# Editing an antibody Fv against ApaG

The target was the protein ApaG from *Shewanella sediminis*. The site lay across several β-strands and their adjoining loops, where exposed hydrophobic side chains sat among charged and polar ones.

Target sequence: MTSLEDSIKVEVKTEYIEGQSSPTEERYLFRYTITIVNLGEKAVTLKSRYWSITDANNHNSEVRGEGVVGETPTIEPDSAYQYTSGTVLETPLGVMQGSYTMITGEGESFKAQIPPFRLAVPGMLH

Starting Fv: VH: QVQLVQSGAEVKKPGASVKVSCKGSGYFFEEFVLHWVRQAPGQRLEWIGEIFLSNGRPYYNQKFKGRVTLTVDISASTAYMELSSLRSEDTAVYYCARTRIFIDEEEDKDVWGQGTLVTVSS VL: DVVMTQSPLSLPVTPGEPASISCRSSQSLVDSDGRTYLNWYLQKPGQSPQLLIYGVSKLQSGVPDRFSGSGSGTDFTLKISRVEAEDVGVYYCMQGTRKPITFGQGTKVEIK

In silico complex, binder last:
């Protein structure tokens, strides 16, 4: 028996894009690939996203918006949805976290949590 | 069909500020960057700066840093460029343009606004 | 800043004949990932610039295949195999490898 939140697993892969970054201008570009897995028994529709982005100077930015990458996908049971997007930091290290607001076909609304993940230039110490 | 629609022409005096808007049809997406470019009469295109739609962070051509402010209102699908301390040489057509954040992706849509004429005269 | 230099600055052409525009950068445009961010735009009278070629040689969707791009390092070329009347306007090269993004002076193509 799992809650709706526990039925959605969010996996993240990140990549630093060196060729399009400029450390001297404090511009560090990162790509992130999100995989959203529906382990539950009901289809869910992703309606909106929330991001909290914190850099190494503890400067926080928040992003809220409808959908992801121009879509409001419906994810069937035992299926996944994957998308790639990116962000820019002023520091070579930062953390992203947030949530997706999901709705079932029966109108139940809930938040699927996005666990904190690091954005880091390769070779940076912990 | 994605379009960028800019605000109308402006006439300003030296020392004033101007704020140009750029409204997109459809979603503003993390995977896009909005650029601002200007063209003075008979001159080449000049890049002013960019703003990442993923986090609203702007980056400026050093030539304009201190005089330009780029912002975005994601919920309104509208970006703004404000240029202060205007001079006669700031007379130009100002464009917004949208590109993907990652240039190595296949770019199938490079979208430009229609341009906004800003005239600075005493 | 990377300086982009186009030649010629004015190019009168006869319809049906080829045209060639050169663009030279003051620094190599190859980034640390081995990519080159060199684009060509056409600005027709009274219009916004439109993208023709990206990444040196890649044709933008909807652009006729009579346009082609080539080059590497610091030297780049846009070619029109058979110029048509709708090809008139000012052509710009642009580099995006290094910030600030910079453009060439433009090449005005017009019918003789």
């Amino acid at each position: 028996m799992t809650s709706l939140e526990d039925s959605i697993k969010v996996e993240v892969k990140t990549e630093y894009i060196e060729g399009q970054s400029s450390p001297t201008e404090e511009r560090y570009l990162f790509r992130y690939t999100i995989t959203i897995v529906n382990l539950g028994e009901k289809a869910v529709t992703l309606k909106s996203r929330y991001w909290s982005i914190t850099d190494a100077n503890n400067h926080n930015s928040e992003v809220r918006g409808e959908g992801v990458v121009g879509e409001t996908p419906t994810i069937e049971p035992d299926s996944a949805y994957q998308y790639t997007s990116g962000t820019v930091l002023e520091t070579p290290l930062g953390v992203m976290q947030g949530s997706y607001t999901m709705i079932t076909g029966e109108g139940e609304s809930f938040k699927a949590q996005i666990p904190p993940f690091r954005l880091a230039v390769p070779g940076m110490l912990h | 069909q994605v379009q960028l629609v800019q605000s109308g022409a402006e006439v300003k005096k030296p020392g004033a500020s101007v704020k140009v808007s750029c409204k997109g049809s459809g979603y503003f997406f993390e995977e896009f960057v909005l650029h601002w470019v200007r063209q003075a009469p008979g001159q080449r295109l000049e890049w002013i700066g960019e703003i990442f739609l993923s986090n609203g962070r702007p980056y400026y051509n050093q030539k304009f840093k201190g005089r330009v402010t780029l912002t975005v209102d994601i919920s309104a699908s509208t970006a703004y460029m404000e240029l202060s301390s205007l001079r006669s040489e700031d007379t130009a057509v100002y464009y917004c343009a949208r590109t993907r954040i990652f240039i190595d992706e296949e770019e199938d849509k490079d979208v430009w606004g229609q341009g906004t004429l800003v005239t600075v005269s005493s | 800043d990377v300086v982009m230099t186009q030649s010629p600055l004015s190019l009168p052409v006869t319809p049906g004949e080829p045209a060639s525009i050169s663009c030279r950068s003051s620094q190599s445009l190859v980034d640390s990932d081995g990519r080159t961010y060199l684009n060509w735009y056409l600005q027709k009278p009274g219009q916004s610039p439109q993208l023709l070629i990206y990444g040196v040689s890649k044709l933008q969707s909807g652009v006729p295949d009579r346009f082609s791009g080539s080059g590497s390092g610091t030297d780049f070329t846009l070619k029109i195999s058979r110029v048509e009347a709708e090809d008139v306007g000012v052509y710009y090269c642009m580099q995006g490898t290094r910030k600030p993004i910079t453009f060439g002076q433009g090449t005005k193509v017009e019918i003789k």

All structures were predicted, and each effect came from comparing computed interfaces rather than from measurement. The prefixes H: and L: mark the binder's heavy and light chains, and residues without a prefix belong to the target. Numbering is sequential along each chain. Each mutant was made from the best design so far, called the parent.

At the start, H:Phe52 in CDR-H2 rested on Leu29 and Val88, while H:Ile101 and H:Phe102 in CDR-H3 covered the neighboring surface. Salt bridges joined H:Glu30 to Arg49 and H:Arg57 to Glu90.

## H:F29Y/H:F52M/H:F102E

H:Phe29 in CDR-H1 had no stable contact, H:Phe52 lay on Leu29 and Val88, and H:Phe102 touched Ile17, Leu29, Phe30, Arg31 and Gly86. As a result of these edits, predicted affinity decreased sharply, and the parent was kept.

The mutant could not be placed reliably on the target. Removing both contacting rings and bringing a carboxylate to a partly hydrophobic surface was a plausible cause, although no single edit could be blamed.

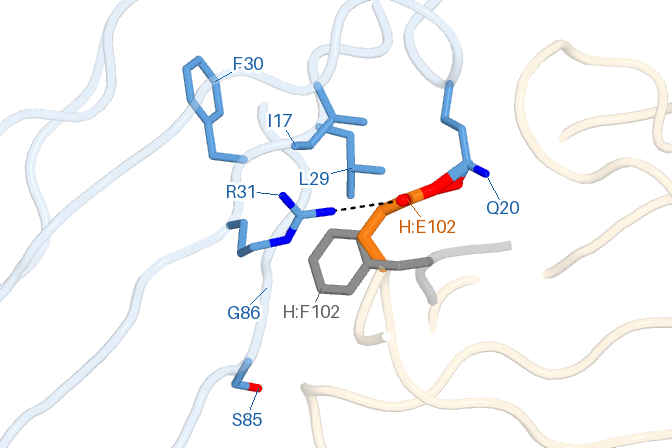
H:F102E is shown with the old side chain in gray, the new one in orange, and target residues including Ile17, Leu29 and Arg31 in blue. Each close-up shows one of several predicted models, with close polar atoms joined by dashes; the text goes by what most predictions agree on, which may be fewer bonds.

## H:F52R/L:D33R

Arginine replaced both H:Phe52, which covered Leu29 and Val88, and L:Asp33 in CDR-L1, which grazed Ile17. Compared with the parent, this pair was predicted to reduce affinity greatly and was discarded.

No dependable binding orientation emerged. A charged guanidinium group probably suited the leucine and valine poorly, though the light-chain edit may also have contributed.

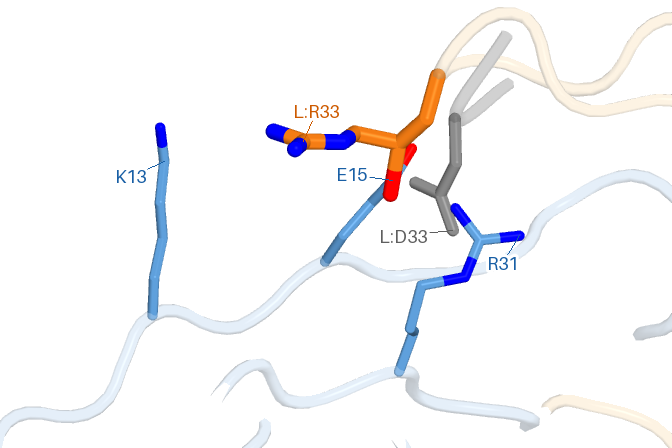
L:D33R is shown near target Lys13, Glu15 and Arg31, with the parent overlaid on the new pose.

## L:K99T

L:Lys99 in CDR-L3 held its positive charge close to that of Arg27. Under L:K99T, modelled binding was better, and the mutant became the parent.

The threonine settled against Glu25, and the backbone of H:Ile101 gained a hydrogen bond to Gln20. The small, neutral side chain most likely helped by relieving repulsion from Arg27.

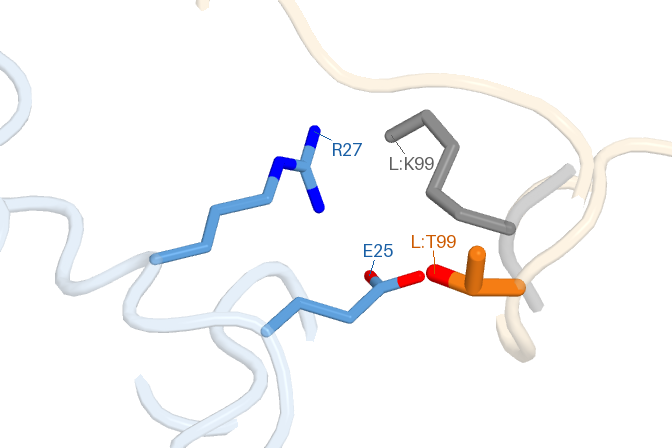
L:K99T is shown with target Glu25 and Arg27.

## H:E31S/H:F102V

In the new parent, H:Glu31 in CDR-H1 leaned on Val69, and H:Phe102 contacted Ile17, Leu29, Arg31 and Gly86. As a result of the two edits, computed affinity decreased, and neither was kept.

The binder shifted. H:Ser31 hydrogen-bonded to Arg49, but H:Glu30 lost its salt bridge there, and H:Val102 reached only Leu29 and Arg31. Less negative charge near Arg49, reduced packing, or both could have explained the decline.

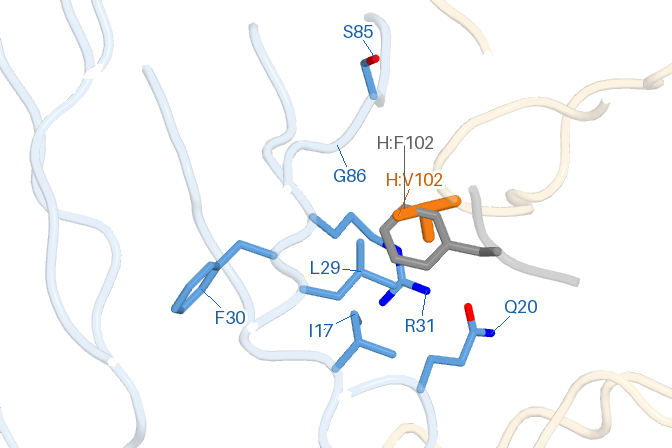
H:F102V is shown among target residues including Ile17, Leu29, Arg31 and Gly86.

## H:I101G

H:Ile101 lay against Leu29 and Gly86 and bonded to Gln20 through its backbone. Compared with the parent, the glycine mutant was predicted to have lower affinity, though with some doubt, and it was set aside.

H:Gly101 made no lasting contact. The Fv moved, bringing H:Tyr27 to Glu66 but breaking the bond between H:Asn55 and the Val88 backbone. Glycine offers no side chain for packing and may also have loosened the loop.

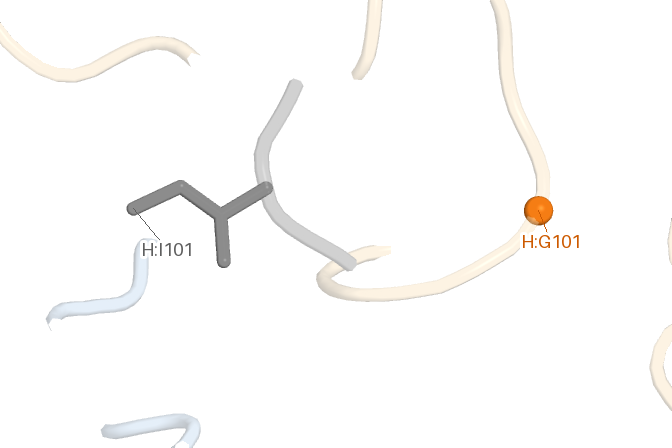
H:I101G is shown with the parent overlaid on the new pose and no target residue near enough to draw.

## H:F29L/H:F102V

H:Phe29 touched Arg49 and Gly70 in the parent, while H:Phe102 spanned Ile17, Leu29, Arg31 and Gly86. Under these edits, predicted binding was essentially unaffected, and the parent stayed.

In a shifted pose, H:Leu29 only brushed Arg49, and H:Val102 met Ile17 and Arg31. New hydrogen bonds from H:Arg100 to the Val69 backbone and from H:Asp104 to Thr84 may have offset the lost packing. A smaller hydrophobic residue could thus stand in for H:Phe102, at least in this setting.

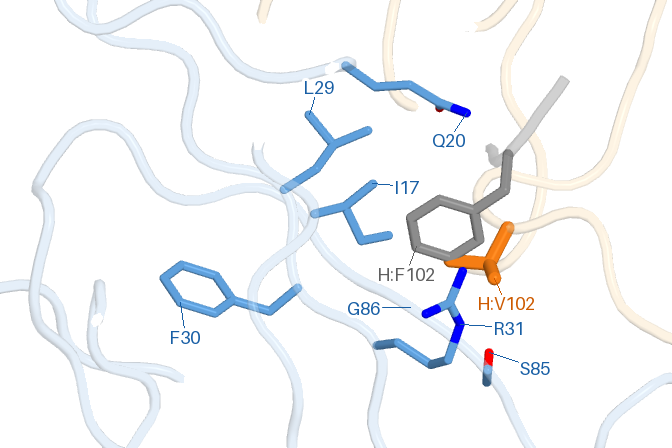
H:F102V is shown with nearby target residues including Ile17, Gln20, Leu29 and Arg31.

## H:F52Q/H:R57V/L:Y37W

H:Phe52 sat on Leu29 and Val88, H:Arg57 in CDR-H2 paired with Glu90, and L:Tyr37 in CDR-L1 rested on Gln20. As a result of the three edits, expected affinity fell, and the mutant was dropped.

H:Gln52 merely skimmed Gly86, Thr87 and Val88, and L:Trp37 hardly reached Gln20. H:Val57 still touched Glu90 but could form no salt bridge. Loss of the H:Phe52 ring was a likely contributor, since the methionine and arginine mutants had also fared badly, though always alongside other edits.

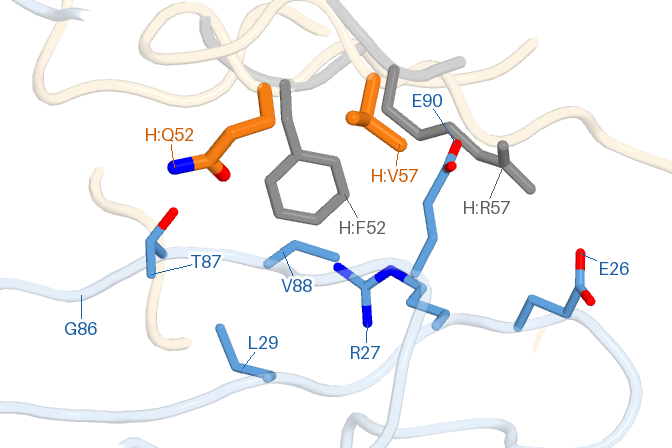
H:F52Q/H:R57V is shown with target residues including Leu29, Thr87, Val88 and Glu90.

## H:E50Q/H:E105W/L:S32R

H:Glu50 in CDR-H2 formed a salt bridge with Arg27, as did H:Glu105 in CDR-H3 with Arg31. L:Ser32 in CDR-L1 lightly touched Glu18. Compared with the parent, the combination was predicted to preserve affinity, and it was not adopted.

H:Gln50 kept only a marginal contact with Arg27, and H:Trp105 found no stable partner. L:Arg32, however, formed a salt bridge with Glu18. Together with new CDR-H1 contacts at Glu66, this may have balanced the lost charge pairs.

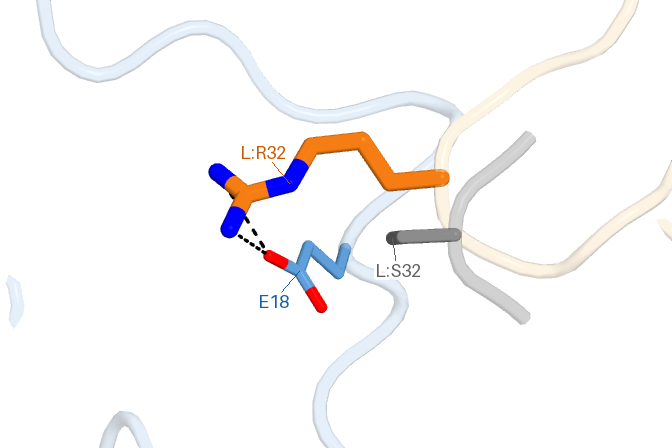
L:S32R is shown with target Glu18.

## H:E30H/H:S54T/H:E105T

H:Glu30 in CDR-H1 paired with Arg49, touched Val63 and hydrogen-bonded to Trp51. H:Ser54 in CDR-H2 bonded to Thr87, and H:Glu105 paired with Arg31. Under these edits, modelled binding was worse, and the parent was retained.

H:His30 just reached Val63 and Arg64, H:Thr54 lay on Val63, and H:Thr105 lay on Thr84. The binder shifted, and H:Phe52 left Leu29. Withdrawing acids from both arginines, with no new charge pair in return, was a reasonable explanation.

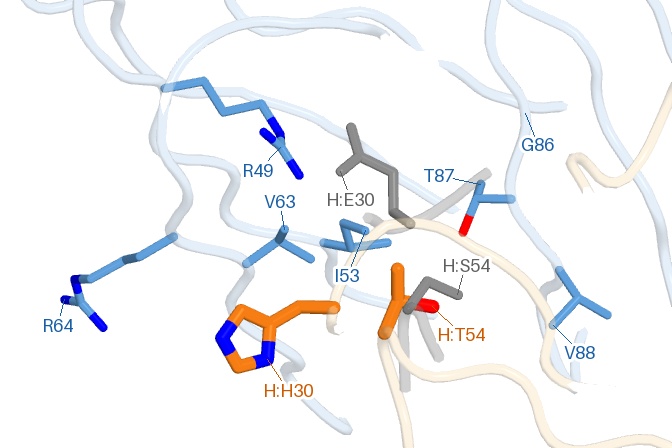
H:E30H/H:S54T is shown with target residues including Arg49, Val63, Arg64 and Thr87.

## H:R57I/H:I101G/H:F102S

H:Arg57 paired with Glu90, while H:Ile101 and H:Phe102 together covered the surface around Leu29 and Gly86. As a result of these edits, predicted affinity dropped steeply, and the parent was kept.

No trustworthy complex was obtained. Because H:I101G alone had seemed unfavorable, stripping both hydrophobic side chains from this part of CDR-H3 was the likeliest cause. The effect of H:R57I could not be separated.

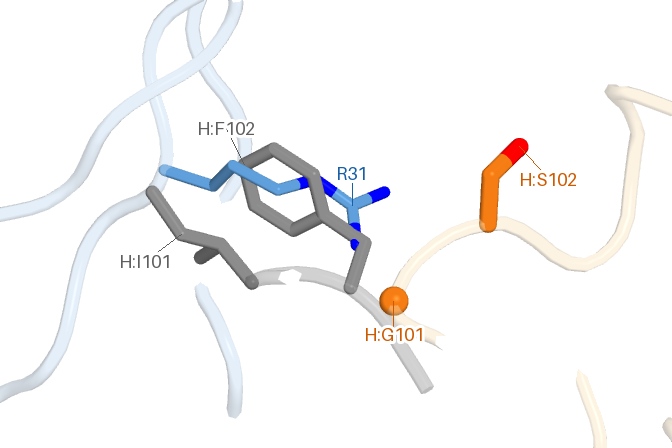
H:I101G/H:F102S is shown near target Arg31, with the parent overlaid on the new pose.

## H:S54D/H:R57I

Both edits lay in CDR-H2, where H:Ser54 hydrogen-bonded to Thr87 and H:Arg57 made its salt bridge with Glu90. Compared with the parent, the pair was predicted to enhance affinity greatly, and it was carried forward.

The contacts did not explain the gain: H:Asp54 had no consistent partner, and H:Ile57 only grazed Val88. The result did suggest that the Glu90 salt bridge was dispensable and that the preceding mutant had suffered mainly from its CDR-H3 edits.

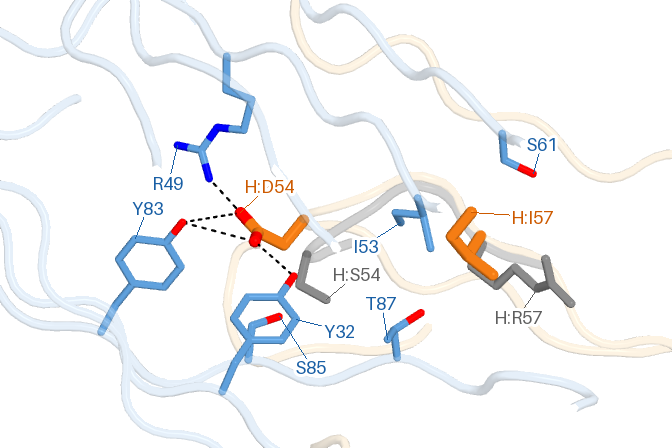
H:S54D/H:R57I is shown with target residues including Arg49, Ile53, Ser61 and Thr87, with the parent overlaid on the new pose.

## L:T97S

L:Thr97 in CDR-L3 had no regular contact with the target. Under L:T97S, computed binding was about the same, so threonine stayed.

The serine brushed Gly19. Elsewhere, H:Glu31 bonded to the Gly70 backbone and L:Ser32 to Glu18, while H:Glu30 lost its salt bridge and L:Asp33 approached the like-charged Glu15. Removing a peripheral methyl group apparently produced only offsetting adjustments.

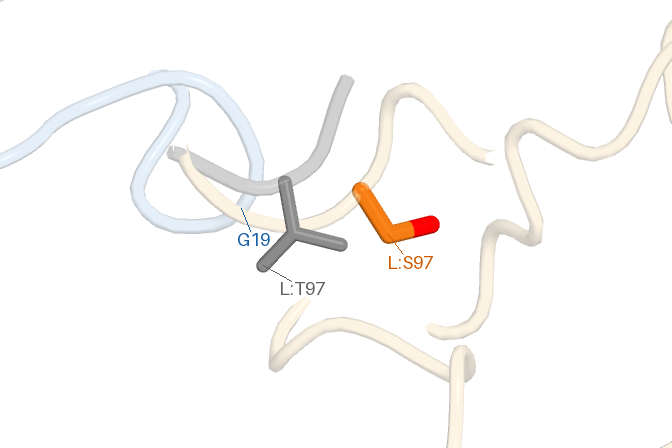
L:T97S is shown with target Gly19.

## H:E30D/H:I103L/L:G96E

H:Glu30 paired with Arg49, H:Ile103 in CDR-H3 scarcely reached Gln20, and L:Gly96 in CDR-L3 had no stable contact. As a result of these edits, predicted affinity increased slightly, and the mutant became the parent.

H:Asp30 kept the salt bridge and added a hydrogen bond to the Gly70 backbone. H:Leu103 lay against Gln20 and bonded to it through its backbone, although L:Tyr37 lost its contact there. L:Glu96 did not engage the target, so the small gain more plausibly came from the heavy-chain edits, which kept their chemistry while changing shape.

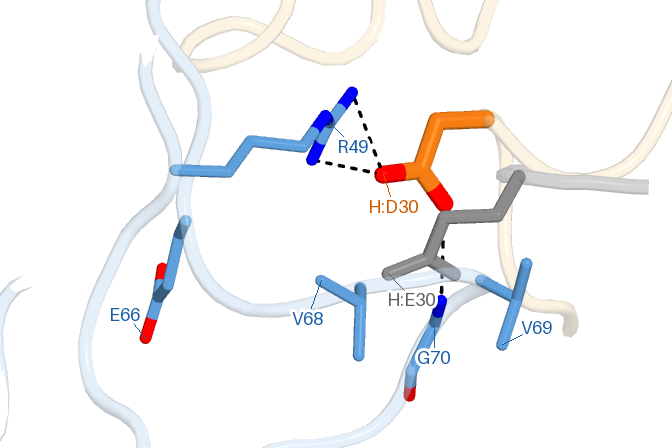
H:E30D is shown with target residues including Arg49, Val69 and Gly70, with the parent overlaid on the new pose.

## H:E31D/H:D110I/L:R98K

H:Glu31 rested on Val69, whereas H:Asp110 in CDR-H3 and L:Arg98 in CDR-L3 made no persistent contact. Under these edits, modelled binding was better, and all three were kept.

H:Asp31 formed a salt bridge with Arg49 and a hydrogen bond to the Val69 backbone. H:Phe28 also gained contact with Glu71, and H:Phe52 with Arg27. The shorter acid probably placed its carboxylate better. H:Ile110 and L:Lys98 still lacked target partners, but indirect effects could not be excluded.

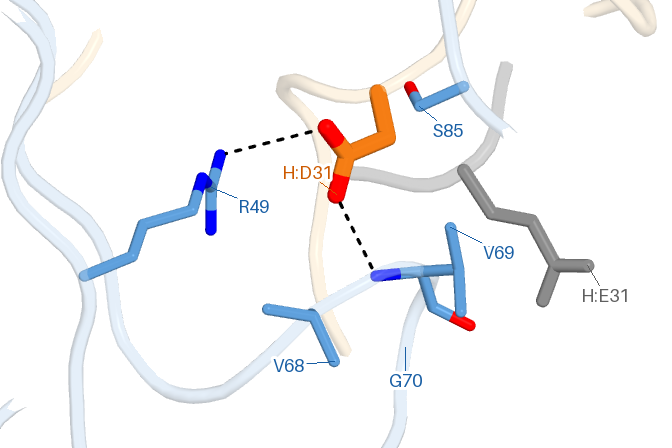
H:E31D is shown with target residues including Arg49, Val69 and Gly70.

## The resulting design and what the target favored

The best design carried H:E30D/H:E31D/H:S54D/H:R57I/H:I103L/H:D110I and L:G96E/L:R98K/L:K99T. It was predicted to bind far better than the starting Fv, and its interface was modelled with confidence.

Final Fv: VH: QVQLVQSGAEVKKPGASVKVSCKGSGYFFDDFVLHWVRQAPGQRLEWIGEIFLDNGIPYYNQKFKGRVTLTVDISASTAYMELSSLRSEDTAVYYCARTRIFLDEEEDKIVWGQGTLVTVSS VL: DVVMTQSPLSLPVTPGEPASISCRSSQSLVDSDGRTYLNWYLQKPGQSPQLLIYGVSKLQSGVPDRFSGSGSGTDFTLKISRVEAEDVGVYYCMQETKTPITFGQGTKVEIK

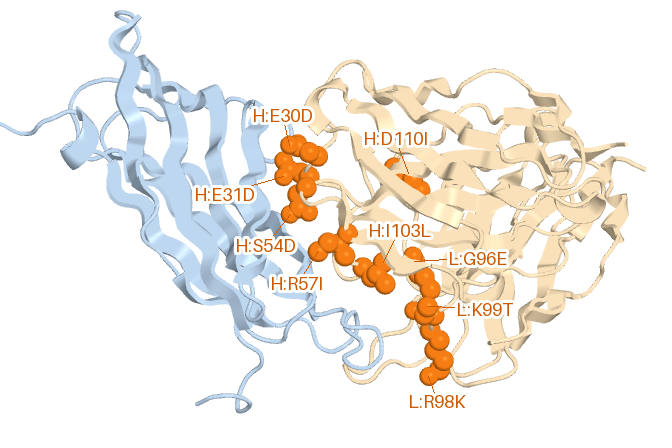
The whole final complex is shown with the target in pale blue, the binder in pale orange, and side chains that differ from the start as orange spheres.

The predictions favored a hydrophobic center, with H:Phe52 on Leu29 and Val88, H:Ile101 on Leu29, and H:Phe102 across Ile17, Leu29, Arg31 and Gly86. H:Ile57 and H:Tyr59 extended the cover over Val88, and H:Phe28 lay along the stretch from Glu66 to Glu71. Hydrogen bonds bordered this center, linking H:Asp54 and H:Asn55 to Thr87 in the final model, and the CDR-H3 backbone to Gln20.

Around it, the predictions favored acids facing the target's arginines, especially the short H:Asp30 and H:Asp31 at Arg49. H:Asp104 and H:Glu105 met Arg31 and H:Glu50 met Arg27, although the two glutamates were replaced without net cost in a mutant that gained a charge pair elsewhere. Near Arg27, the neutral L:Thr99 was preferred to lysine.

The changes to avoid, by these predictions, were placing positive charge beside Arg27, replacing the H:Phe52 ring, making H:Phe102 polar or charged, removing the CDR-H1 acids, and probably trimming H:Ile101 to glycine. Only the first and last of these were tested by single edits, and the rest were inferred from combinations.